The target was the HTH-type transcriptional regulator Xre from Eubacteriales.

Target sequence: MFGRRLRLLRELRRLTQEELSERLGVERTRYNKWENGVSEPSLMMLCKIADYFHVSTDYLLGRTNVLNSPGSKN

Starting nanobody, numbered sequentially along the chain: QVQLQESGGGLVQAGGSLRLSCAASGNIFDLNVMGWYRQAPGKEREFVAAIDSDGVTAYADSVKGRFTISRDNAKNTVYLQMNSLKPEDTAVYYCASIFPGYWGQGTQVTVSS

This is the structural model for those sequences.
Amino acid sequence: MFGRRLRLLRELRRLTQEELSERLGVERTRYNKWENGVSEPSLMMLCKIADYFHVSTDYLLGRTNVLNSPGSKN
Amino acid sequence: QVQLQESGGGLVQAGGSLRLSCAASGNIFDLNVMGWYRQAPGKEREFVAAIDSDGVTAYADSVKGRFTISRDNAKNTVYLQMNSLKPEDTAVYYCASIFPGYWGQGTQVTVSS
């Protein structure tokens, strides 16, 4: 679930895996494993991803399908 | 190379419902994420909802619980069911393919109080 939602967010921003992994400060191969469900990011990296996209960790973890945190614009 | 055609817009009273459709045609083989955006007069275009080919969805907070995005892959059509409409939902609604990027021409939705 996390990996598929991460892919959706990346594609909504029109980013390749290489571009997003560079912005997150990780190797593309490690990032690719997250999208494909082979491994999971650390809790600190999960928060960094949520902050980058301006979405809740609840969205990333599949607890909601609403992108923005309560009170956020778009 | 890809054409997106919206339909289903119109005038409706607050509390009402509308269903928008977006038919995709042309070289559609590589399309994945499709979505709806809207633009009210004098405002920037804003995200409403998205769906990918596997049915993963995302919604803007402003439409939570009222709008539902769906797709019919056999018809290459994406839908937006809009319930409990509010005057604040008044806008031109655009269908979009995200990656690669294409836009429809837009369909007007007007919600009267």
């Amino acid at each position: 679930m996390f990996g598929r939602r991460l892919r959706l967010l990346r594609e909504l921003r029109r980013l390749t895996q290489e571009e997003l992994s560079e912005r997150l400060g990780v190797e593309r191969t490690r990032y690719n494993k997250w999208e494909n469900g082979v491994s999971e990011p650390s809790l600190m990296m999960l928060c960094k991803i949520a902050d980058y996209f301006h979405v809740s960790t609840d969205y990333l973890l599949g607890r909601t399908n609403v992108l923005n945190s309560p009170g956020s614009k778009n | 190379q890809v054409q997106l055609q919206e339909s289903g817009g119109g005038l409706v009273q607050a509390g009402g419902s509308l269903r928008l459709s977006c038919a995709a045609s042309g070289n559609i083989f590589d399309l994945n994420v499709m979505g709806w955006y809207r633009q009210a007069p004098g405002k920037e275009r804003e995200f409403v909802a998205a769906i990918d080919s596997d049915g993963v969805t995302a919604y803007a907070d402003s439409v939570k619980g009222r709008f539902t995005i769906s797709r019919d892959n056999a018809k290459n059509t994406v839908y937006l069911q809009m319930n409990s409409l509010k005057p604040e939902d008044t806008a031109v609604y655009y269908c979009a393919s995200i990656f690669p990027g294409y836009w429809g021409q837009g369909t007007q939705v007007t919600v009267s109080s």

All structures and affinity changes described here came from computation, not from experiment.

The first variant carried N32Y in the nanobody's CDR1, where N32 had formed a hydrogen bond with target E11. Predicted affinity decreased relative to the starting design, which remained the template (the best design so far). Y32 only grazed target R7 and E11, while binder V33, V56 and I98 each lost a contact, suggesting that the bulky ring disturbed the surrounding fit.

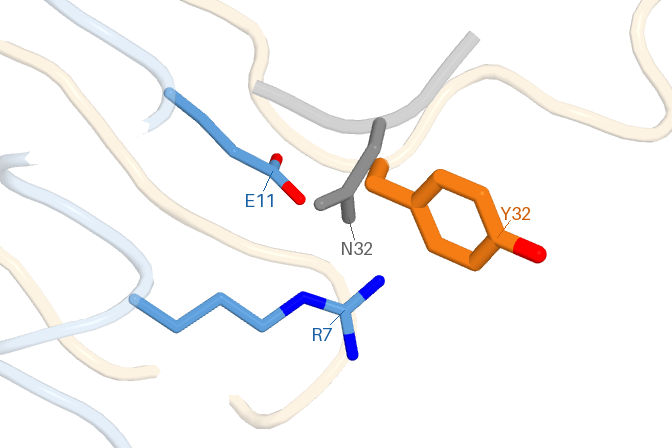
N32Y near target R7 and E11, with the old side chain in gray, the new one in orange and target residues in blue. Dashes in these pictures mark polar contacts in a single prediction; the discussion ignores those that don't recur across predictions.

V33P replaced the next CDR1 residue, which lay against L8, E11 and L12 on a target helix. Predicted affinity decreased sharply, and no reliable binding pose emerged. Proline restricts the backbone and lacks an amide hydrogen, so it may have distorted the loop.

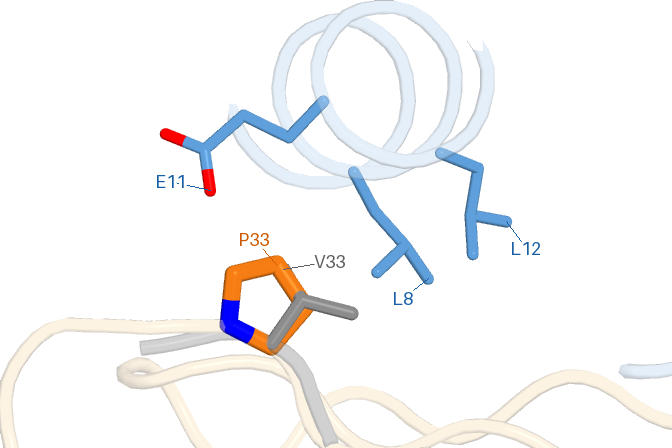
V33P overlaid on the template's pose, with target L8, E11 and L12.

In CDR3, F99L exchanged a ring that rested on target E11 and R14 for an aliphatic side chain. Predicted affinity was essentially unchanged, and the template kept F99. Leucine reached the same two residues, with small contact shifts elsewhere, so the ring appeared dispensable.

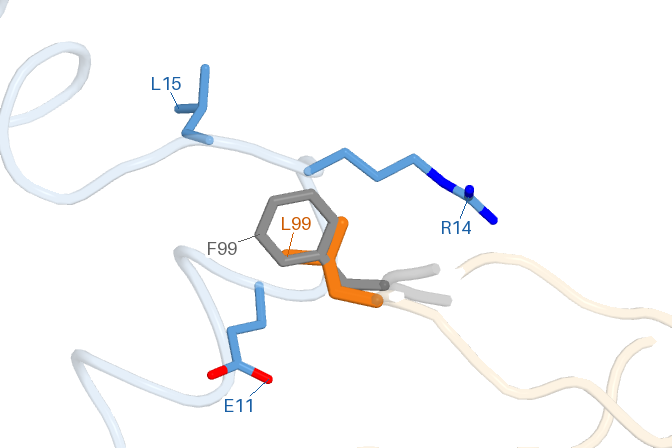
F99L beside target E11, R14 and L15.

A58N altered a CDR2 alanine that sat against target Y59 and L67. The result was a large decrease in predicted affinity, with no dependable model of the complex. A larger, polar side chain probably fitted poorly in this tight, hydrophobic spot.

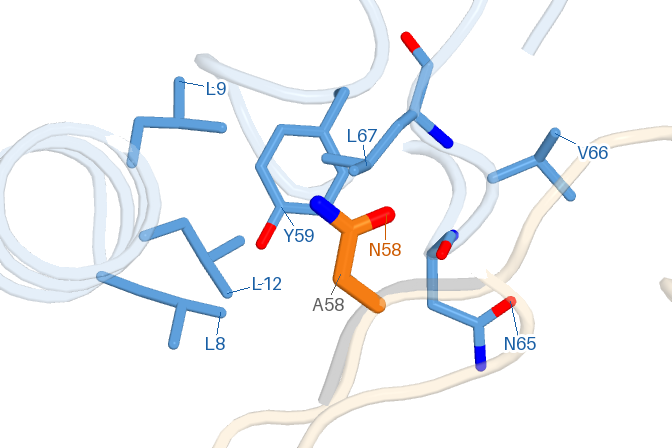
A58N placed on the template's pose, among target L8, L12, Y59 and L67.

V56I added one carbon to a CDR2 residue in contact with target R4, R5 and L8. This made little difference to predicted affinity, and valine stayed. Isoleucine held on to R4 and R5 but not L8, so the extra carbon seemed tolerated without being useful.

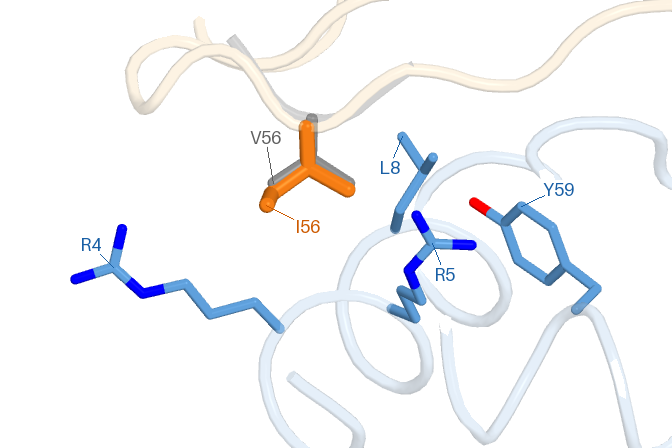
V56I with target R4, R5, L8 and Y59.

T57I changed the adjacent CDR2 residue, whose backbone was hydrogen-bonded to target Y59. Predicted affinity increased, and this variant became the template. I57 preserved the bond and also leaned against target N65. That added packing probably outweighed the loss of two contacts, binder V33 with target L8 and binder F99 with target R14.

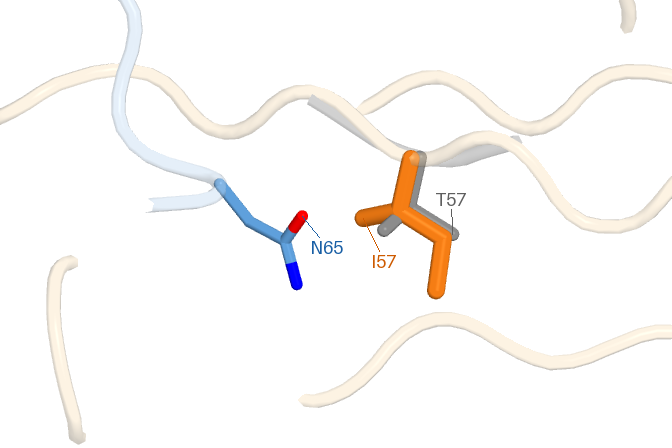
T57I next to target N65.

V56L substituted leucine for the valine that touched target R4, R5 and L8. Predicted affinity decreased, so the edit was dropped. The contacts did not explain this: L56 met all three residues, and binder D52 even gained a salt bridge to target R4. The site may prefer the branching close to the backbone that valine and isoleucine share.

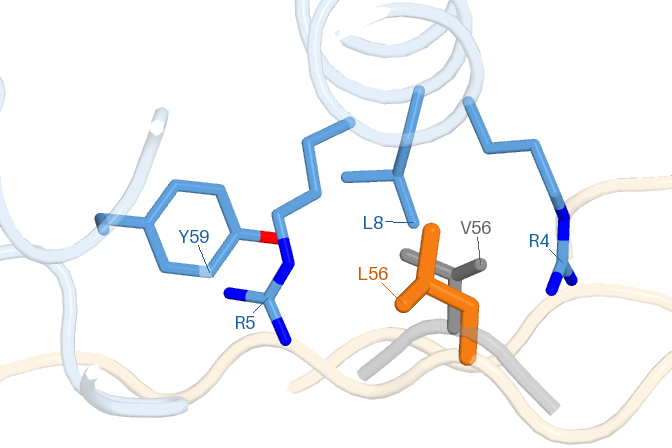
V56L among target R4, R5, L8 and Y59.

I57L swapped isomers at the position that bonded to target Y59 and lay against target N65. Predicted affinity held roughly steady, and I57 was retained. Leucine made both interactions, suggesting that hydrophobic bulk mattered more here than exact shape.

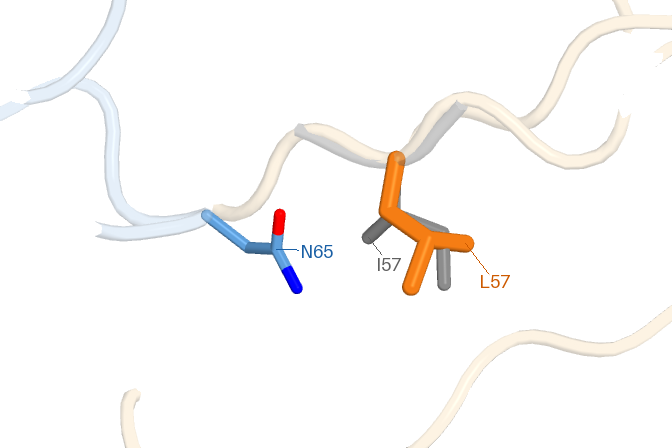
I57L alongside target N65.

V56W put an indole ring in place of the valine facing target R4, R5 and L8. A steep decrease in predicted affinity followed, and the nanobody could not be placed with confidence. Tryptophan was probably too large to fit against this helix.

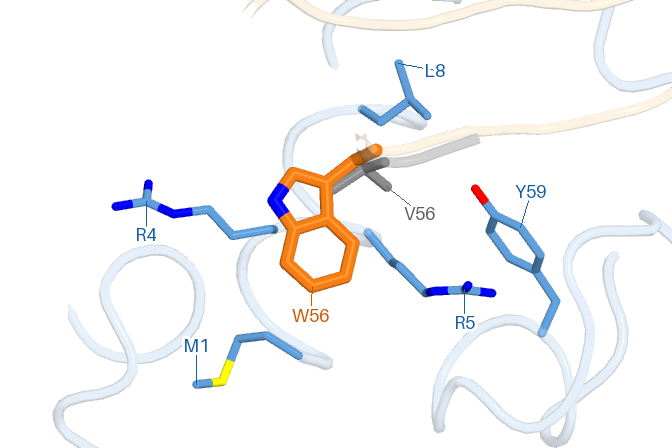
V56W with target M1, R4, R5, L8 and Y59.

A58Y introduced an aromatic side chain where alanine met target Y59 and L67. Predicted affinity decreased greatly, leaving no trustworthy pose. Taken with A58N, this pointed to a lack of room rather than polarity alone.

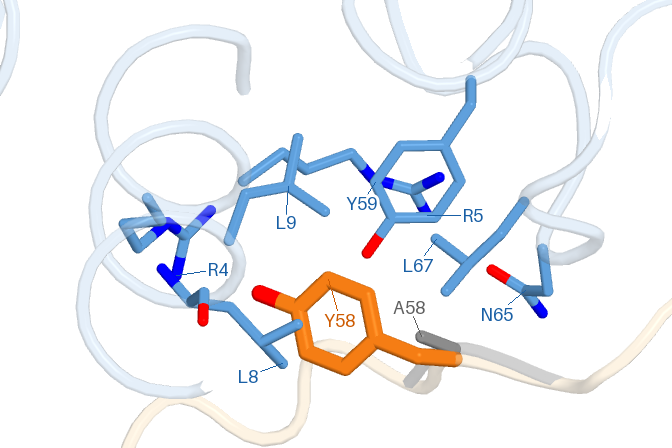
A58Y superposed on the template's pose, near target L8, Y59, N65 and L67.

A58M/F99Y changed both the alanine against target Y59 and L67 and the phenylalanine that now only brushed target E11. The pair caused a large decrease in predicted affinity and gave no convincing complex. Methionine was the likelier cause, given the other enlargements at position 58, but F99Y was not tested alone.

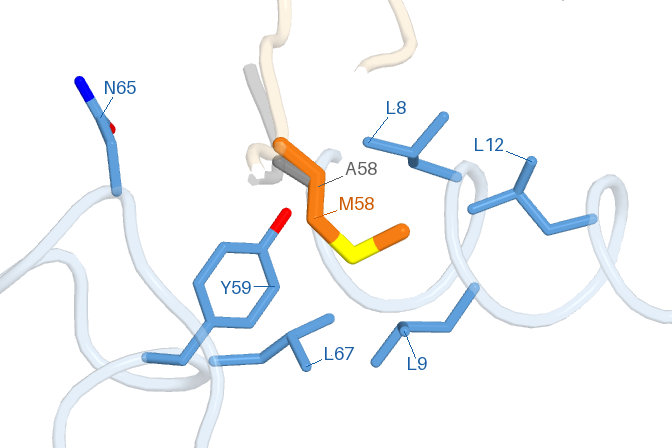
A58M surrounded by target L8, L9, L12, Y59, N65 and L67.

S97V replaced a CDR3 serine that made only faint contact with target R14. Predicted affinity decreased. V97 had no consistent contact with the target, although binder V33 regained target L8 and binder F99 regained target R14. The contacts offered no clear reason, though valine may have altered the loop's shape.

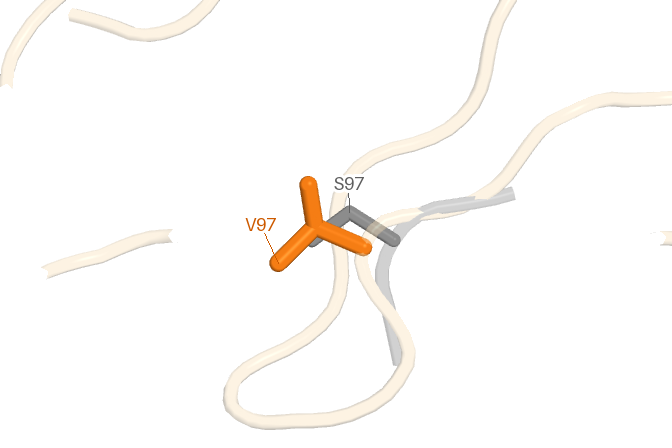
S97V, with no target residue close enough to be drawn.

D52E/I57A lengthened a CDR2 aspartate that skimmed target L8 and shortened the isoleucine that touched target N65 and bonded to target Y59. Predicted affinity decreased steeply, and no pose was well supported. Lost packing at position 57 or crowding at position 52 could have been responsible, but the two could not be separated.

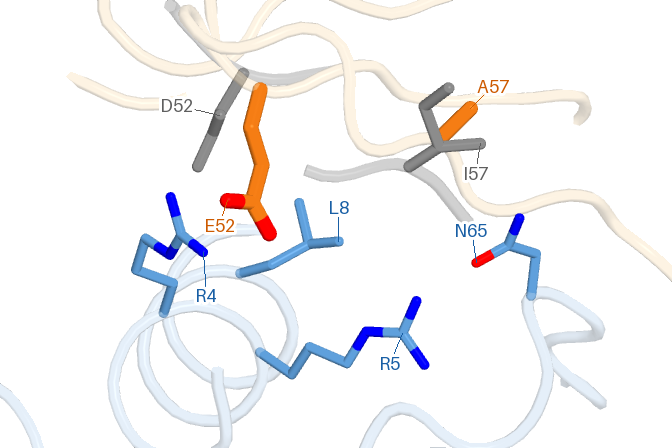
D52E/I57A with target R4, R5, L8 and N65.

N32G removed the CDR1 side chain that formed a hydrogen bond with target E11. Predicted affinity hardly moved, and the template kept N32. Glycine made no lasting contact, implying that the bond was worth little and that N32Y had suffered mainly from its bulk.

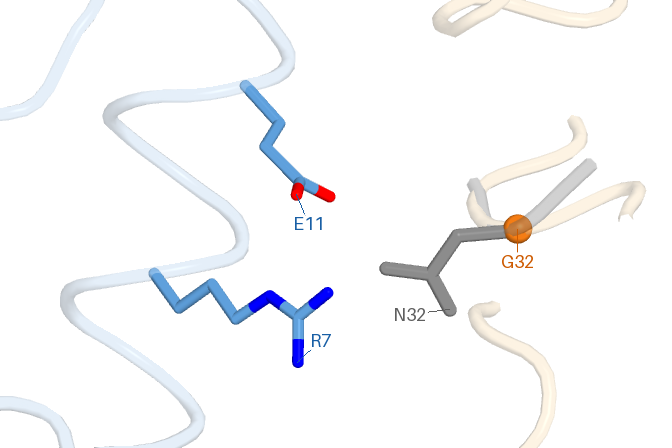
N32G near target R7 and E11.

F99R placed a positive charge at the CDR3 position where phenylalanine lightly touched target E11. Predicted affinity increased, and the edit joined T57I in the template. R99 formed a salt bridge with E11, and binder V33 recovered its contact with target L8. The charge pairing, which neither phenylalanine nor leucine could offer, probably outweighed any repulsion from nearby target R10.

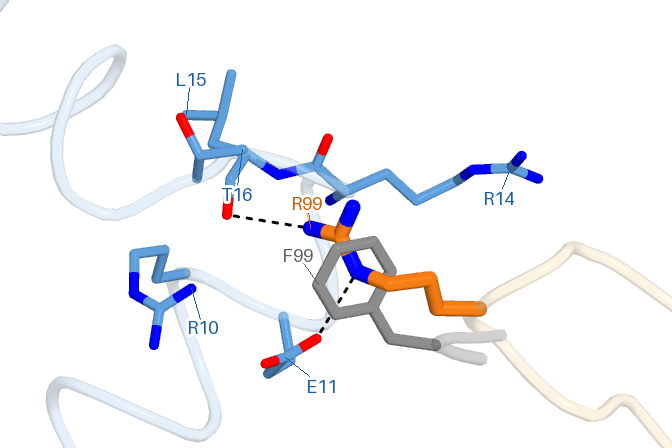
F99R with target R10, E11, R14, L15 and T16.

Y59W enlarged the binder's own Y59, a CDR2 residue that made backbone-to-backbone hydrogen bonds with target N65 and L67 and rested on N65 and V66. There was a large decrease in predicted affinity. W59 kept the bonds and the N65 contact but lost V66. The wider ring may have fitted this target loop poorly, although one lost contact hardly explained so large a change.

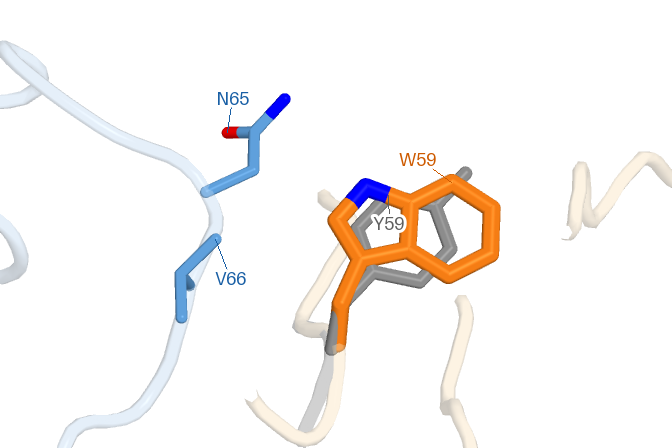
Binder Y59W beside target N65 and V66.

V33I/G101M enlarged the CDR1 valine lying on target L8 and E11, along with a CDR3 glycine at the edge of target R14. Predicted affinity decreased substantially. I33 kept both contacts and M101 settled against R14, but binder A50 lost target L12, binder Y59 lost target V66, and a salt bridge from binder D54 to target R4 disappeared. Added bulk at either position may have shifted the nanobody.

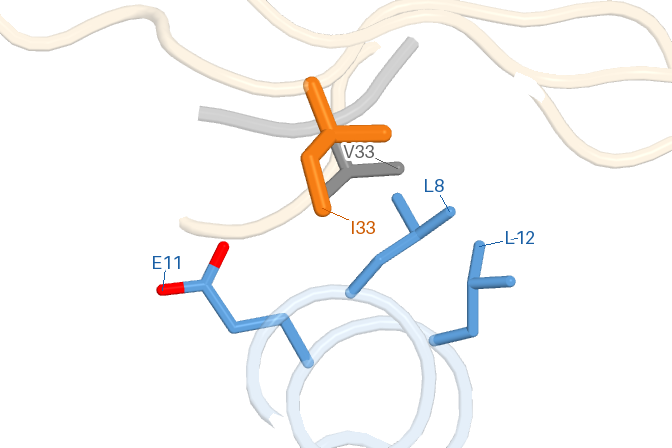
V33I with target L8, E11 and L12.

F29S/N32D changed two CDR1 residues: F29 had no persistent target contact, and N32 by now only grazed target R7 and E11. Predicted affinity increased, making this variant the template. D32 formed a salt bridge with R7, while S29 made no steady contact. The new charge pair was a plausible cause, but neither edit was tested alone.

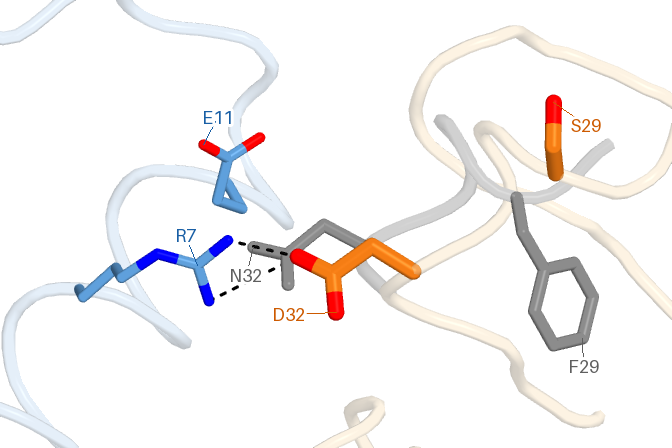
F29S/N32D with target R7 and E11.

The best design overall carried F29S/N32D/T57I/F99R. It had a confidently modelled interface and a large increase in predicted affinity over the start.

Final sequence: QVQLQESGGGLVQAGGSLRLSCAASGNISDLDVMGWYRQAPGKEREFVAAIDSDGVIAYADSVKGRFTISRDNAKNTVYLQMNSLKPEDTAVYYCASIRPGYWGQGTQVTVSS

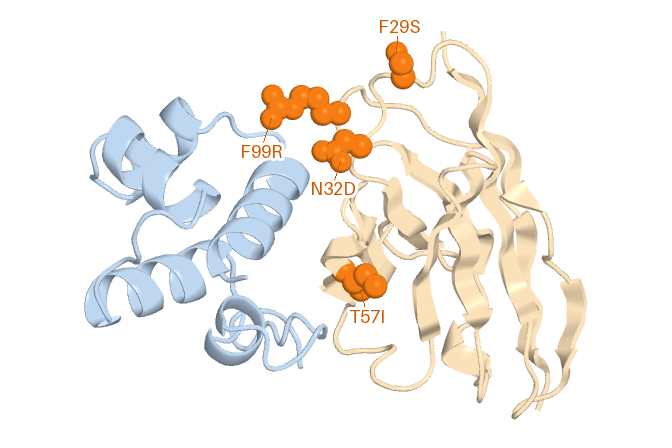
The final complex, with the target in pale blue, the binder in pale orange and side chains that differ from the start as orange spheres.

Overall, the predictions favored a snug hydrophobic center bordered by complementary charges. Binder V33, F47, A50, V56 and I98 covered target L8 and L12, while binder A58 fitted against target Y59 and L67. Valine or isoleucine suited position 56, and isoleucine or leucine at 57 added packing on target N65. Binder Y59 anchored the target's N65–L67 loop through backbone hydrogen bonds, supported by framework D61 and K64 on target V66.

Among the charged positions, the models favored arginine at binder 99, which paired with target E11 and also hydrogen-bonded to the backbone of target L15. In the best design, binder D32 and D52 both formed salt bridges with target R7.

The predictions argued against enlarging binder A58, and against tyrosine at 32, proline at 33, leucine or tryptophan at 56, tryptophan at 59 and valine at 97. The pairs D52E/I57A and V33I/G101M were also disfavored, without either member being singled out.